# Fitting an antibody to the surface of KhpA

The surface this antibody covers on KhpA, a bacterial RNA-binding protein, runs from one face of a helix across neighbouring strands to a short loop. The binder is an Fv with a heavy chain (HC) and a light chain (LC).

Target: MLREFLEASVRALVDDHEAIHIEEERNGSLLRYRIRVADADRGRVIGKNGRIINALRTVGQAVGSKNRVRVQILVITEEAQPAAAETESEA

Starting design: VH: QVQLVQSGAEVKKPGASVKVSCKASGYIFLLSVVEWVRQAPRQGLEWMGEIYPVSGETRLNQKFKDRVTMTRDTSTSTVYMELSSLRSEDTAVYYCARDDPVILITYWGQGTLVTVSS VL: DIVMTQTPLSLSVTPGQPASISCRSSQSLGDSKNDFSLYWYLHKPGQPPQLLIYEVSNRASGVPDRFSGSGSGTDFTLKISRVEAEDVGVYYCMQLYELPNTFGGGTKVEIK

Folding the sequences together gives this model.
């Protein structure tokens, strides 16, 4: 469910569909998604001040609460350097 | 700055209830799970449960399931923990803590001392 | 419930000396590739608990590099390369692998 939602959402936001890769990892009650896109598309997934990625994270928390898992959604750069530690912005 | 400001200390008699508030600021309230943890005198930390502000759903430690209620008010960015049928062993400092969406449990409130005495 | 066992229960350390705290879980906290459900906290007198290490080995913001975490499976370690006076308090490990989340019993660190 959430994987499919993230795939569809990212595909709608980026130009290079062939570079989209989403890894799903589970460690007990933790569910992590690592989103990889072309470097030119990274800003489209994050959005200004993180508005887009935080919207995806809000949906993830709602899904996680229903399925009793903690959901982490990270956008990473090439070669496993996570760009996911972005500063949380004030709404 | 992320802040979690808890309500003040309370003194209660056995059998009463207590409701501790935790007001959040400095972050997007709906993005973060809020945890409740307590520490009784001369004891370690004990996880009580958590609430998802986006949905209001909770996960509770079975030890407390019949006595604890957690709620939230999205209009005031506040979560609440209510513990009923208080016993002397419920004397503790009660903490709320915020899950950062990337790191998880990172920021703790100042704590609320609840004393249960006859 | 996952039982988290910390050793030692207390340490009395000369300033500048190293310290090591062990945390053992009653069951594995993950597979061999990535264990990320283990956290370390410091509870200083008169303060709320503070996060030191998240996901086994990552230092939280503002935590000095003399703190390091390692481990996997059931065995985890927090090391302080040179203990300072400000490091006094009770150290807790915590697992987020399953509910209820549980803490270790704590390790009290004091300066002698």
């Amino acid at each position: 469910m959430l994987r499919e939602f993230l795939e569809a959402s990212v595909r709608a936001l980026v130009d290079d569909h062939e570079a989209i890769h989403i890894e799903e990892e589970r460690n007990g009650s933790l569910l992590r998604y690592r989103i990889r896109v072309a470097d030119a598309d990274r800003g489209r997934v994050i959005g200004k001040n993180g508005r887009i990625i935080n919207a995806l994270r809000t949906v993830g928390q709602a899904v996680g609460s229903k399925n009793r898992v903690r959901v982490q959604i990270l956008v990473i750069t090439e070669e496993a350097q996570p760009a996911a530690a972005e500063t949380e912005s004030e709404a | 700055q992320v802040q979690l400001v808890q309500s003040g200390a309370e003194v209660k008699k056995p059998g009463a209830s207590v409701k501790v508030s935790c007001k959040a600021s400095g972050y997007i309230f709906l993005l973060s799970v809020v945890e409740w943890v307590r520490q009784a005198p001369r004891q370690g930390l004990e996880w009580m449960g958590e609430i998802y502000p986006v949905s209001g759903e909770t996960r509770l430690n079975q030890k407390f399931k019949d006595r604890v209620t957690m709620t939230r008010d999205t209009s005031t960015s506040t979560v609440y923990m209510e513990l009923s049928s208080l016993r002397s062993e419920d004397t503790a400092v009660y903490y709320c803590a915020r899950d950062d969406p990337v790191i998880l449990i990172t920021y703790w409130g100042q704590g609320t001392l609840v004393t249960v005495s006859s | 419930d996952i039982v988290m066992t910390q050793t030692p229960l207390s340490l009395s350390v000369t300033p500048g000396q190293p310290a090591s705290i062990s945390c053992r879980s009653s069951q594995s906290l993950g597979d061999s590739k990535n264990d990320f459900s283990l956290y370390w906290y410091l509870h200083k007198p008169g303060q709320p608990p503070q996060l030191l290490i998240y996901e086994v080995s990552n230092r939280a913001s503002g935590v000095p590099d003399r703190f390091s975490g390692s481990g996997s499976g059931t065995d985890f370690t927090l090391k302080i390369s040179r203990v300072e006076a400000e490091d006094v308090g009770v150290y807790y490990c915590m697992q987020l692998y399953e509910l209820p989340n549980t803490f270790g019993g704590g390790t009290k660190v004091e300066i002698k």

Every binding verdict here is computed from predicted structures, and nothing is measured. Numbering is sequential along each chain. Binder residues carry HC or LC, and all others belong to the target. Each trial starts from the working design, the best so far, and is compared with it.

## Trial 1

HC T58 makes no steady target contact.

Q: Is binding preserved, improved or reduced following T to M at HC position 58?

A: Preserved, as predicted. Methionine also stays clear of the target, which probably explains the tie. The edit is not kept.

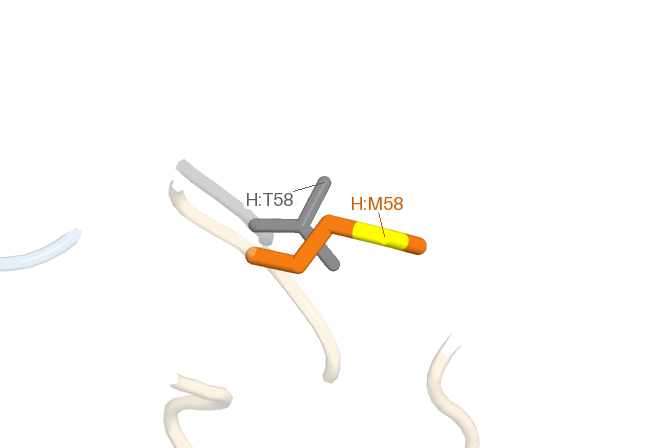
HC T to M at position 58, old side chain gray and new orange, with no target residue (blue elsewhere) near enough to draw. These views use one predicted model apiece and draw its polar contacts as dashes; the text goes by what most predictions agree on, which may be fewer bonds.

## Trial 2

LC Y97 rests against N27 and G28 and shares a backbone hydrogen bond with S29.

Q: Would we regret ordering Y to L at LC position 97?

A: Probably; predicted binding gets far worse. No reliable bound arrangement emerges, so we can only suspect that the flat ring supports this loop better than a branched side chain.

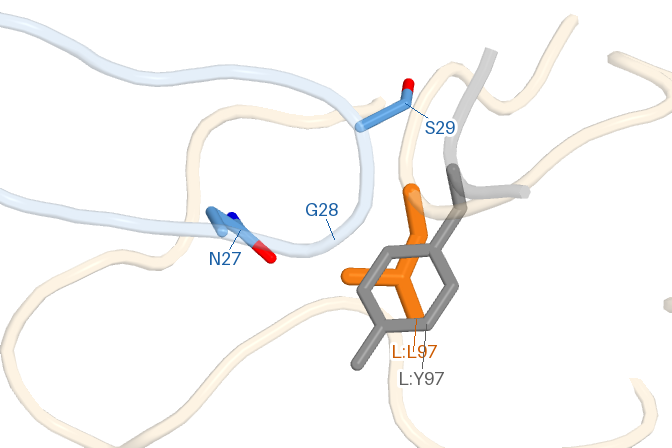
LC Y to L at position 97, with target N27, G28 and S29.

## Trial 3

LC S37 hydrogen-bonds to both the side chain and backbone of N27.

Q: Is S to G at LC position 37 expected to enhance or reduce affinity?

A: Expected to reduce it greatly. The binder cannot be placed with confidence. Losing the hydroxyl and loosening the backbone may both contribute.

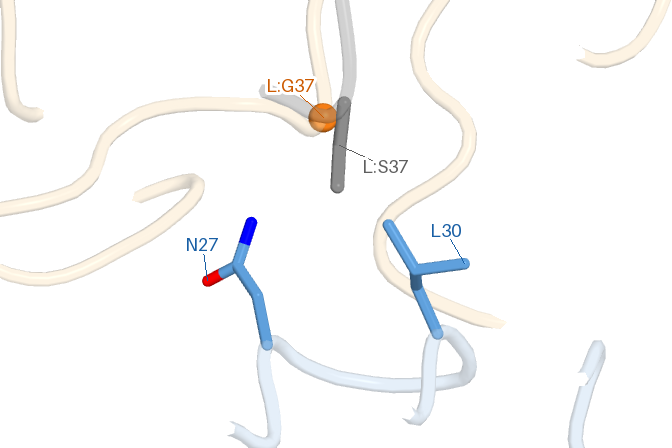
LC S to G at position 37, with target N27 and L30.

## Trial 4

HC I28 grazes N54 and E88. LC F36 lies against N27, L30 and R32, while LC S37 and LC Y97 also hold N27.

Q: Do HC I to T at position 28 and LC F to L at 36, S to A at 37 and Y to L at 97 make a better or worse binder?

A: A far worse one, by prediction, with no dependable pose. The LC 97 edit, damaging alone, may be sufficient.

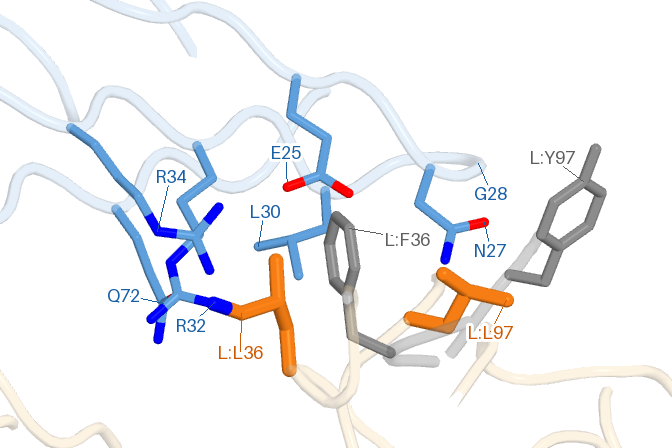
LC F to L at position 36 and Y to L at 97, with target N27, G28, L30 and R32.

## Trial 5

Return to LC Y97, lying against N27 and G28.

Q: Does binding rise after Y to T at LC position 97?

A: No, computed binding falls steeply, and the pose is uncertain. A small hydroxyl-bearing side chain apparently cannot replace the ring.

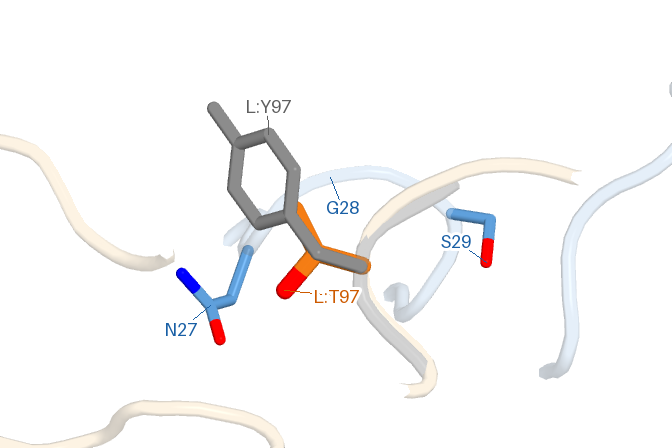
LC Y to T at position 97, overlaid on the earlier pose, with target N27, G28 and S29.

## Trial 6

LC N34 hydrogen-bonds to E25.

Q: Against the working design, does N to R at LC position 34 improve binding?

A: Yes, predicted binding improves, and the edit is kept. The arginine finds no steady partner, but LC D31 now engages N27 and G28, while LC F36 releases N27. The benefit may come indirectly, from the binder's loop resettling.

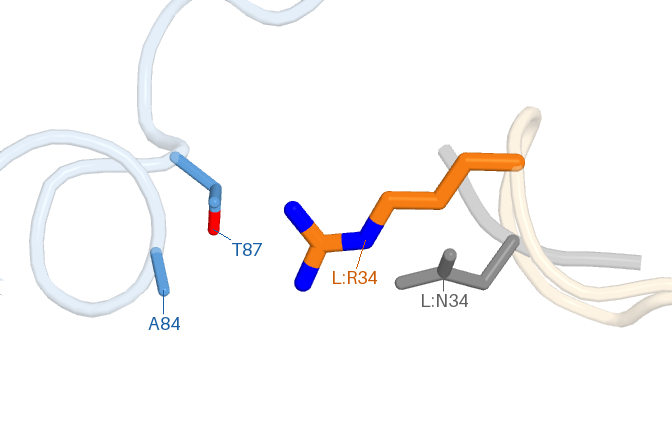
LC N to R at position 34, with target A84 and T87.

## Trial 7

HC L31 touches N54, R57 and Q61. HC D99 forms a salt bridge with R70, which LC N101 brushes, and LC S37 bonds to N27.

Q: Is binding preserved, improved or reduced following HC L to W at position 31 and D to I at 99, plus LC S to K at 37 and N to T at 101?

A: Sharply reduced in the prediction, without a trustworthy pose. Added bulk and lost polar partners are plausible causes that we cannot separate.

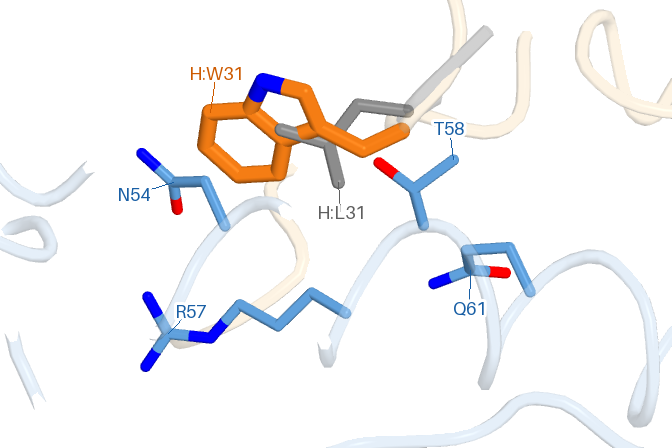
HC L to W at position 31, with target N54, R57, T58 and Q61.

## Trial 8

HC Y52 and HC E57 lean on S65, and the tyrosine hydrogen-bonds to the V69 backbone. HC P53 and HC T58 lack steady contacts.

Q: Would we regret ordering HC Y to F at position 52, P to L at 53, E to L at 57 and T to I at 58?

A: Probably; modelled binding gets worse. HC F52 and HC L57 still meet S65, but the V69 bond disappears with the hydroxyl. That loss is a reasonable suspect, though it is not isolated.

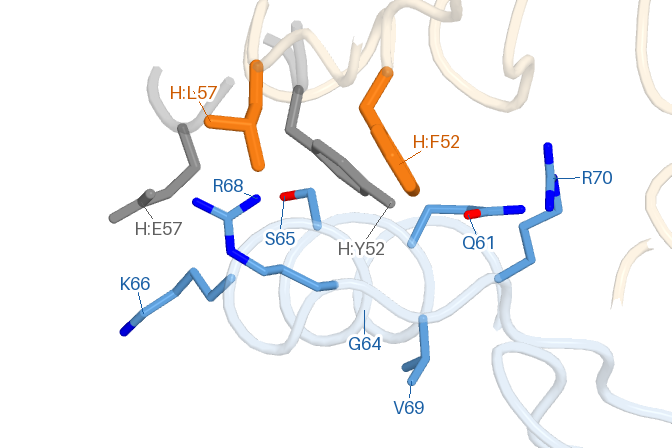
HC Y to F at position 52 and E to L at 57, with target S65 and V69.

## Trial 9

HC L31 touches N54, R57 and Q61, and HC V33 skims Q61. HC S55 hydrogen-bonds to S65, and HC P101 rests on R57.

Q: Are HC L to A at position 31, V to I at 33, S to T at 55 and P to Q at 101 expected to enhance or reduce affinity?

A: Expected to enhance it, and all four carry forward. HC I33 reaches Q61 and R70, while HC T55 keeps its hydrogen bond and nestles against A62 and S65. HC A31 and HC Q101 both touch R57. Slightly larger side chains at HC 33 and 55 may fill gaps, but the credit belongs to the set.

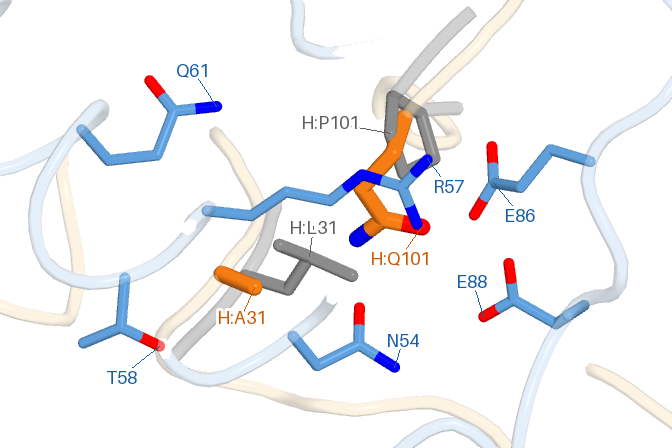
HC P to Q at position 101 and L to A at 31, with target N54, R57 and Q61.

## Trial 10

HC V54 covers Q61 and A62, and HC Q101 touches R57. LC D35 sits near the similarly charged E25, and LC Y97 holds N27 through S29.

Q: Do HC V to S at position 54 and Q to L at 101, with LC D to S at 35 and Y to L at 97, make a better or worse binder?

A: A far worse one, as modelled. The binder shifts: HC S54 hydrogen-bonds to Q61, HC L101 hardly reaches the target, LC S35 has no steady partner and LC L97 retains only N27. Thinner packing on both helix and loop probably outweighs any relief of repulsion.

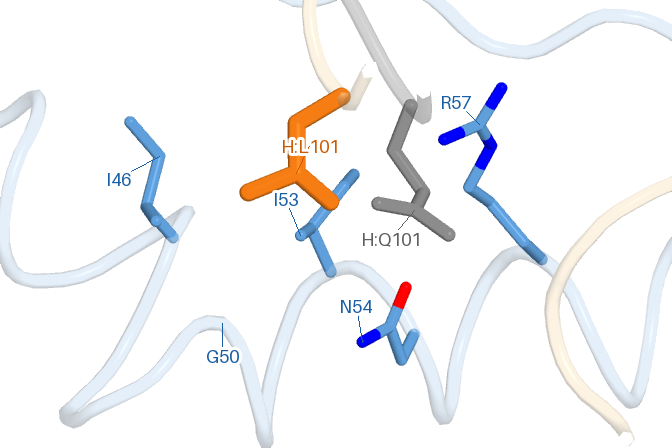
HC Q to L at position 101, with target I53, N54 and R57.

## Trial 11

HC I33 contacts Q61 and R70, and HC L104 contacts Q72. LC D31 and LC Y97 both engage N27 and G28.

Q: Does binding rise after HC I to V at position 33 and L to P at 104, plus LC D to K at 31 and Y to L at 97?

A: No, predicted binding falls. Here LC L97 keeps the loop contacts, and HC P104 meets R70. However, HC V33 only grazes Q61, LC K31 only grazes N27, and HC D99 loses its salt bridge. Several small losses may add up.

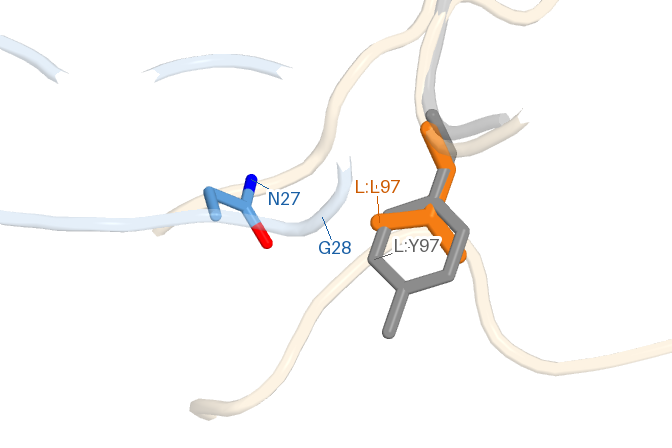
LC Y to L at position 97, with target N27 and G28.

## Trial 12

HC Y27 has no steady contact, and HC A31 touches R57 and Q61. HC Y52 spans Q61, S65 and V69, while HC V102 meets Q72, L74 and A83.

Q: Against the working design, does binding improve with HC Y to Q at position 27, A to Q at 31, Y to Q at 52 and V to K at 102?

A: No, computed binding declines greatly. HC Q27 stays clear, HC Q31 bonds to N54, HC Q52 bonds to S65, and HC K102 retains Q72 and L74. Yet the pose moves and HC 52 releases V69. New hydrogen bonds seemingly cannot repay the disturbed helix packing.

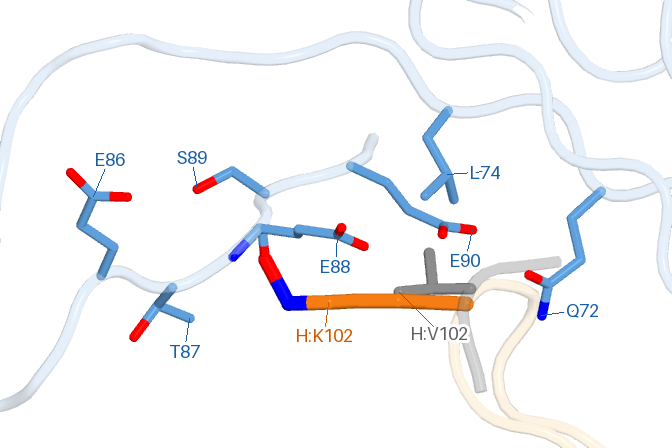
HC V to K at position 102, with target Q72, L74 and E86.

## Trial 13

HC S32 skims Q61, and HC V102 meets Q72, L74 and A83. LC D31 and LC S37 hydrogen-bond to N27.

Q: Is binding preserved, improved or reduced following HC S to F at position 32 and V to Y at 102, plus LC D to R at 31 and S to N at 37?

A: Predicted to be preserved, so the working design stands. HC F32 lies on R57, HC Y102 lies on L74 and E86, and LC N37 bonds to the N27 backbone. LC R31 disengages, and HC D99 releases R70. Gains and losses appear to cancel.

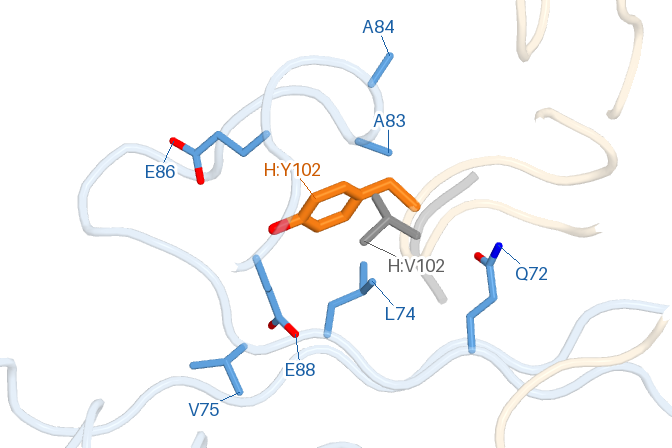
HC V to Y at position 102, with target Q72, L74 and E86.

## Trial 14

HC G26 brushes E90, and LC L96 brushes S29 and R70. LC D31 bonds to N27 and G28, and LC S37 to N27.

Q: Would we regret ordering HC G to Q at position 26 with LC D to E at 31, S to I at 37 and L to E at 96?

A: Probably; predicted binding gets much worse. HC Q26 has no steady partner, and the LC E96 backbone bonds to S29. LC E31 loses G28, while LC I37 trades a hydrogen bond for packing against N27 and L30. A weakened polar network around the loop may be responsible.

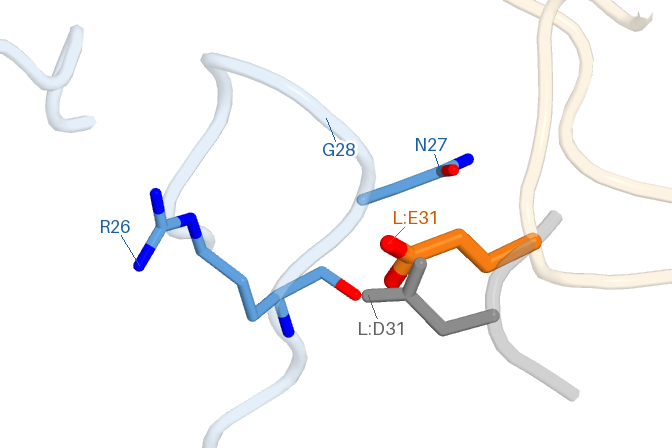
LC D to E at position 31, with target R26, N27 and G28.

## Trial 15

HC V102 rests on L74 and A83, and its backbone hydrogen-bonds to Q72.

Q: Is V to P at HC position 102 expected to enhance or reduce affinity?

A: Expected to enhance it, and we keep the edit. Proline retains L74, and its backbone bonds to both R32 and Q72. Next door, HC Q101 gains a hydrogen bond to R57. The ring probably holds this binder loop in a shape that suits the strands.

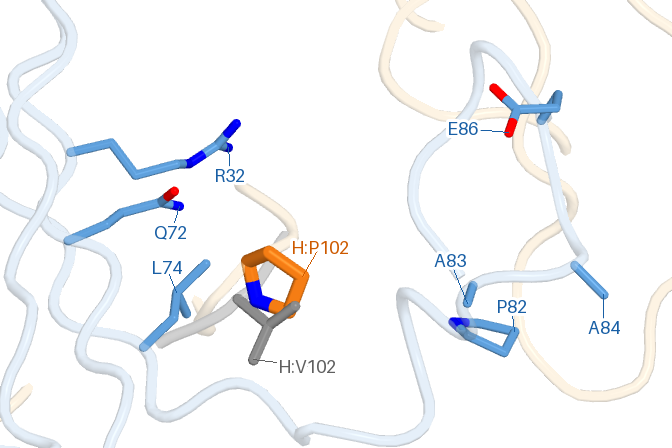
HC V to P at position 102, with target R32, Q72 and L74.

## Trial 16

HC I33 sits against Q61 and R70.

Q: Does I to E at HC position 33 make a better or worse binder?

A: A far worse one, by prediction. Glutamate scarcely reaches Q61 and forms no salt bridge with R70, while HC A31 and HC Y52 lose their bonds to Q61 and V69. With acidic partners already around R70, another charge probably costs packing and gains nothing.

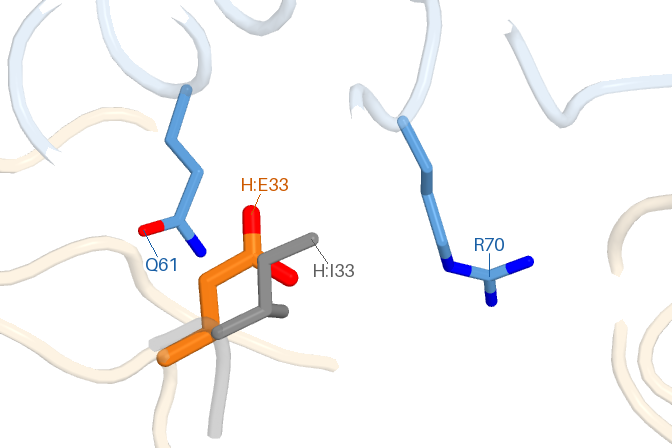
HC I to E at position 33, with target Q61 and R70.

## What KhpA wants from a binder

The best design comes from trial 15 and is predicted to bind far better than the start. It carries LC N to R at position 34, with HC L to A at 31, V to I at 33, S to T at 55, P to Q at 101 and V to P at 102.

Final design: VH: QVQLVQSGAEVKKPGASVKVSCKASGYIFLASIVEWVRQAPRQGLEWMGEIYPVTGETRLNQKFKDRVTMTRDTSTSTVYMELSSLRSEDTAVYYCARDDQPILITYWGQGTLVTVSS VL: DIVMTQTPLSLSVTPGQPASISCRSSQSLGDSKRDFSLYWYLHKPGQPPQLLIYEVSNRASGVPDRFSGSGSGTDFTLKISRVEAEDVGVYYCMQLYELPNTFGGGTKVEIK

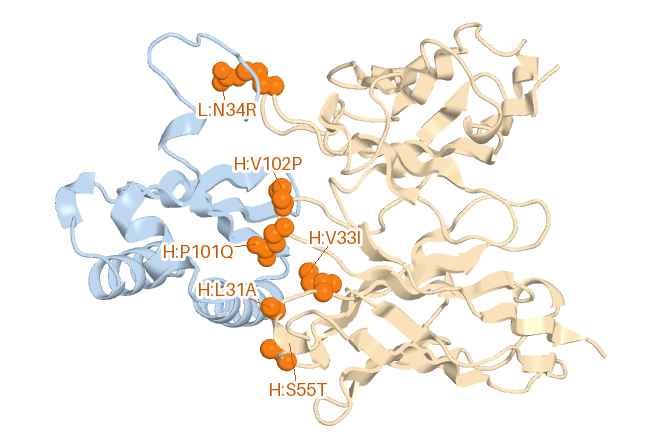
The final complex, target pale blue and binder pale orange, with side chains that differ from the start as orange spheres.

At the target loop, the predictions favor tyrosine at LC 97 and small hydrogen-bonding side chains, LC D31 and LC S37, around N27. Along the helix they favor compact packing from HC I33, HC V54 and HC T55, with HC Y52 reaching the V69 backbone, although most of this evidence comes from grouped edits. On the strands they favor rigid HC P102. The final model also pairs R70 with acidic HC E35 and HC E50, and R32 with LC E55, positions that no trial tests.

The predictions argue against leucine or threonine at LC 97, removing the polar side chain at LC 37, and placing an acid at HC 33 merely because a target arginine is near.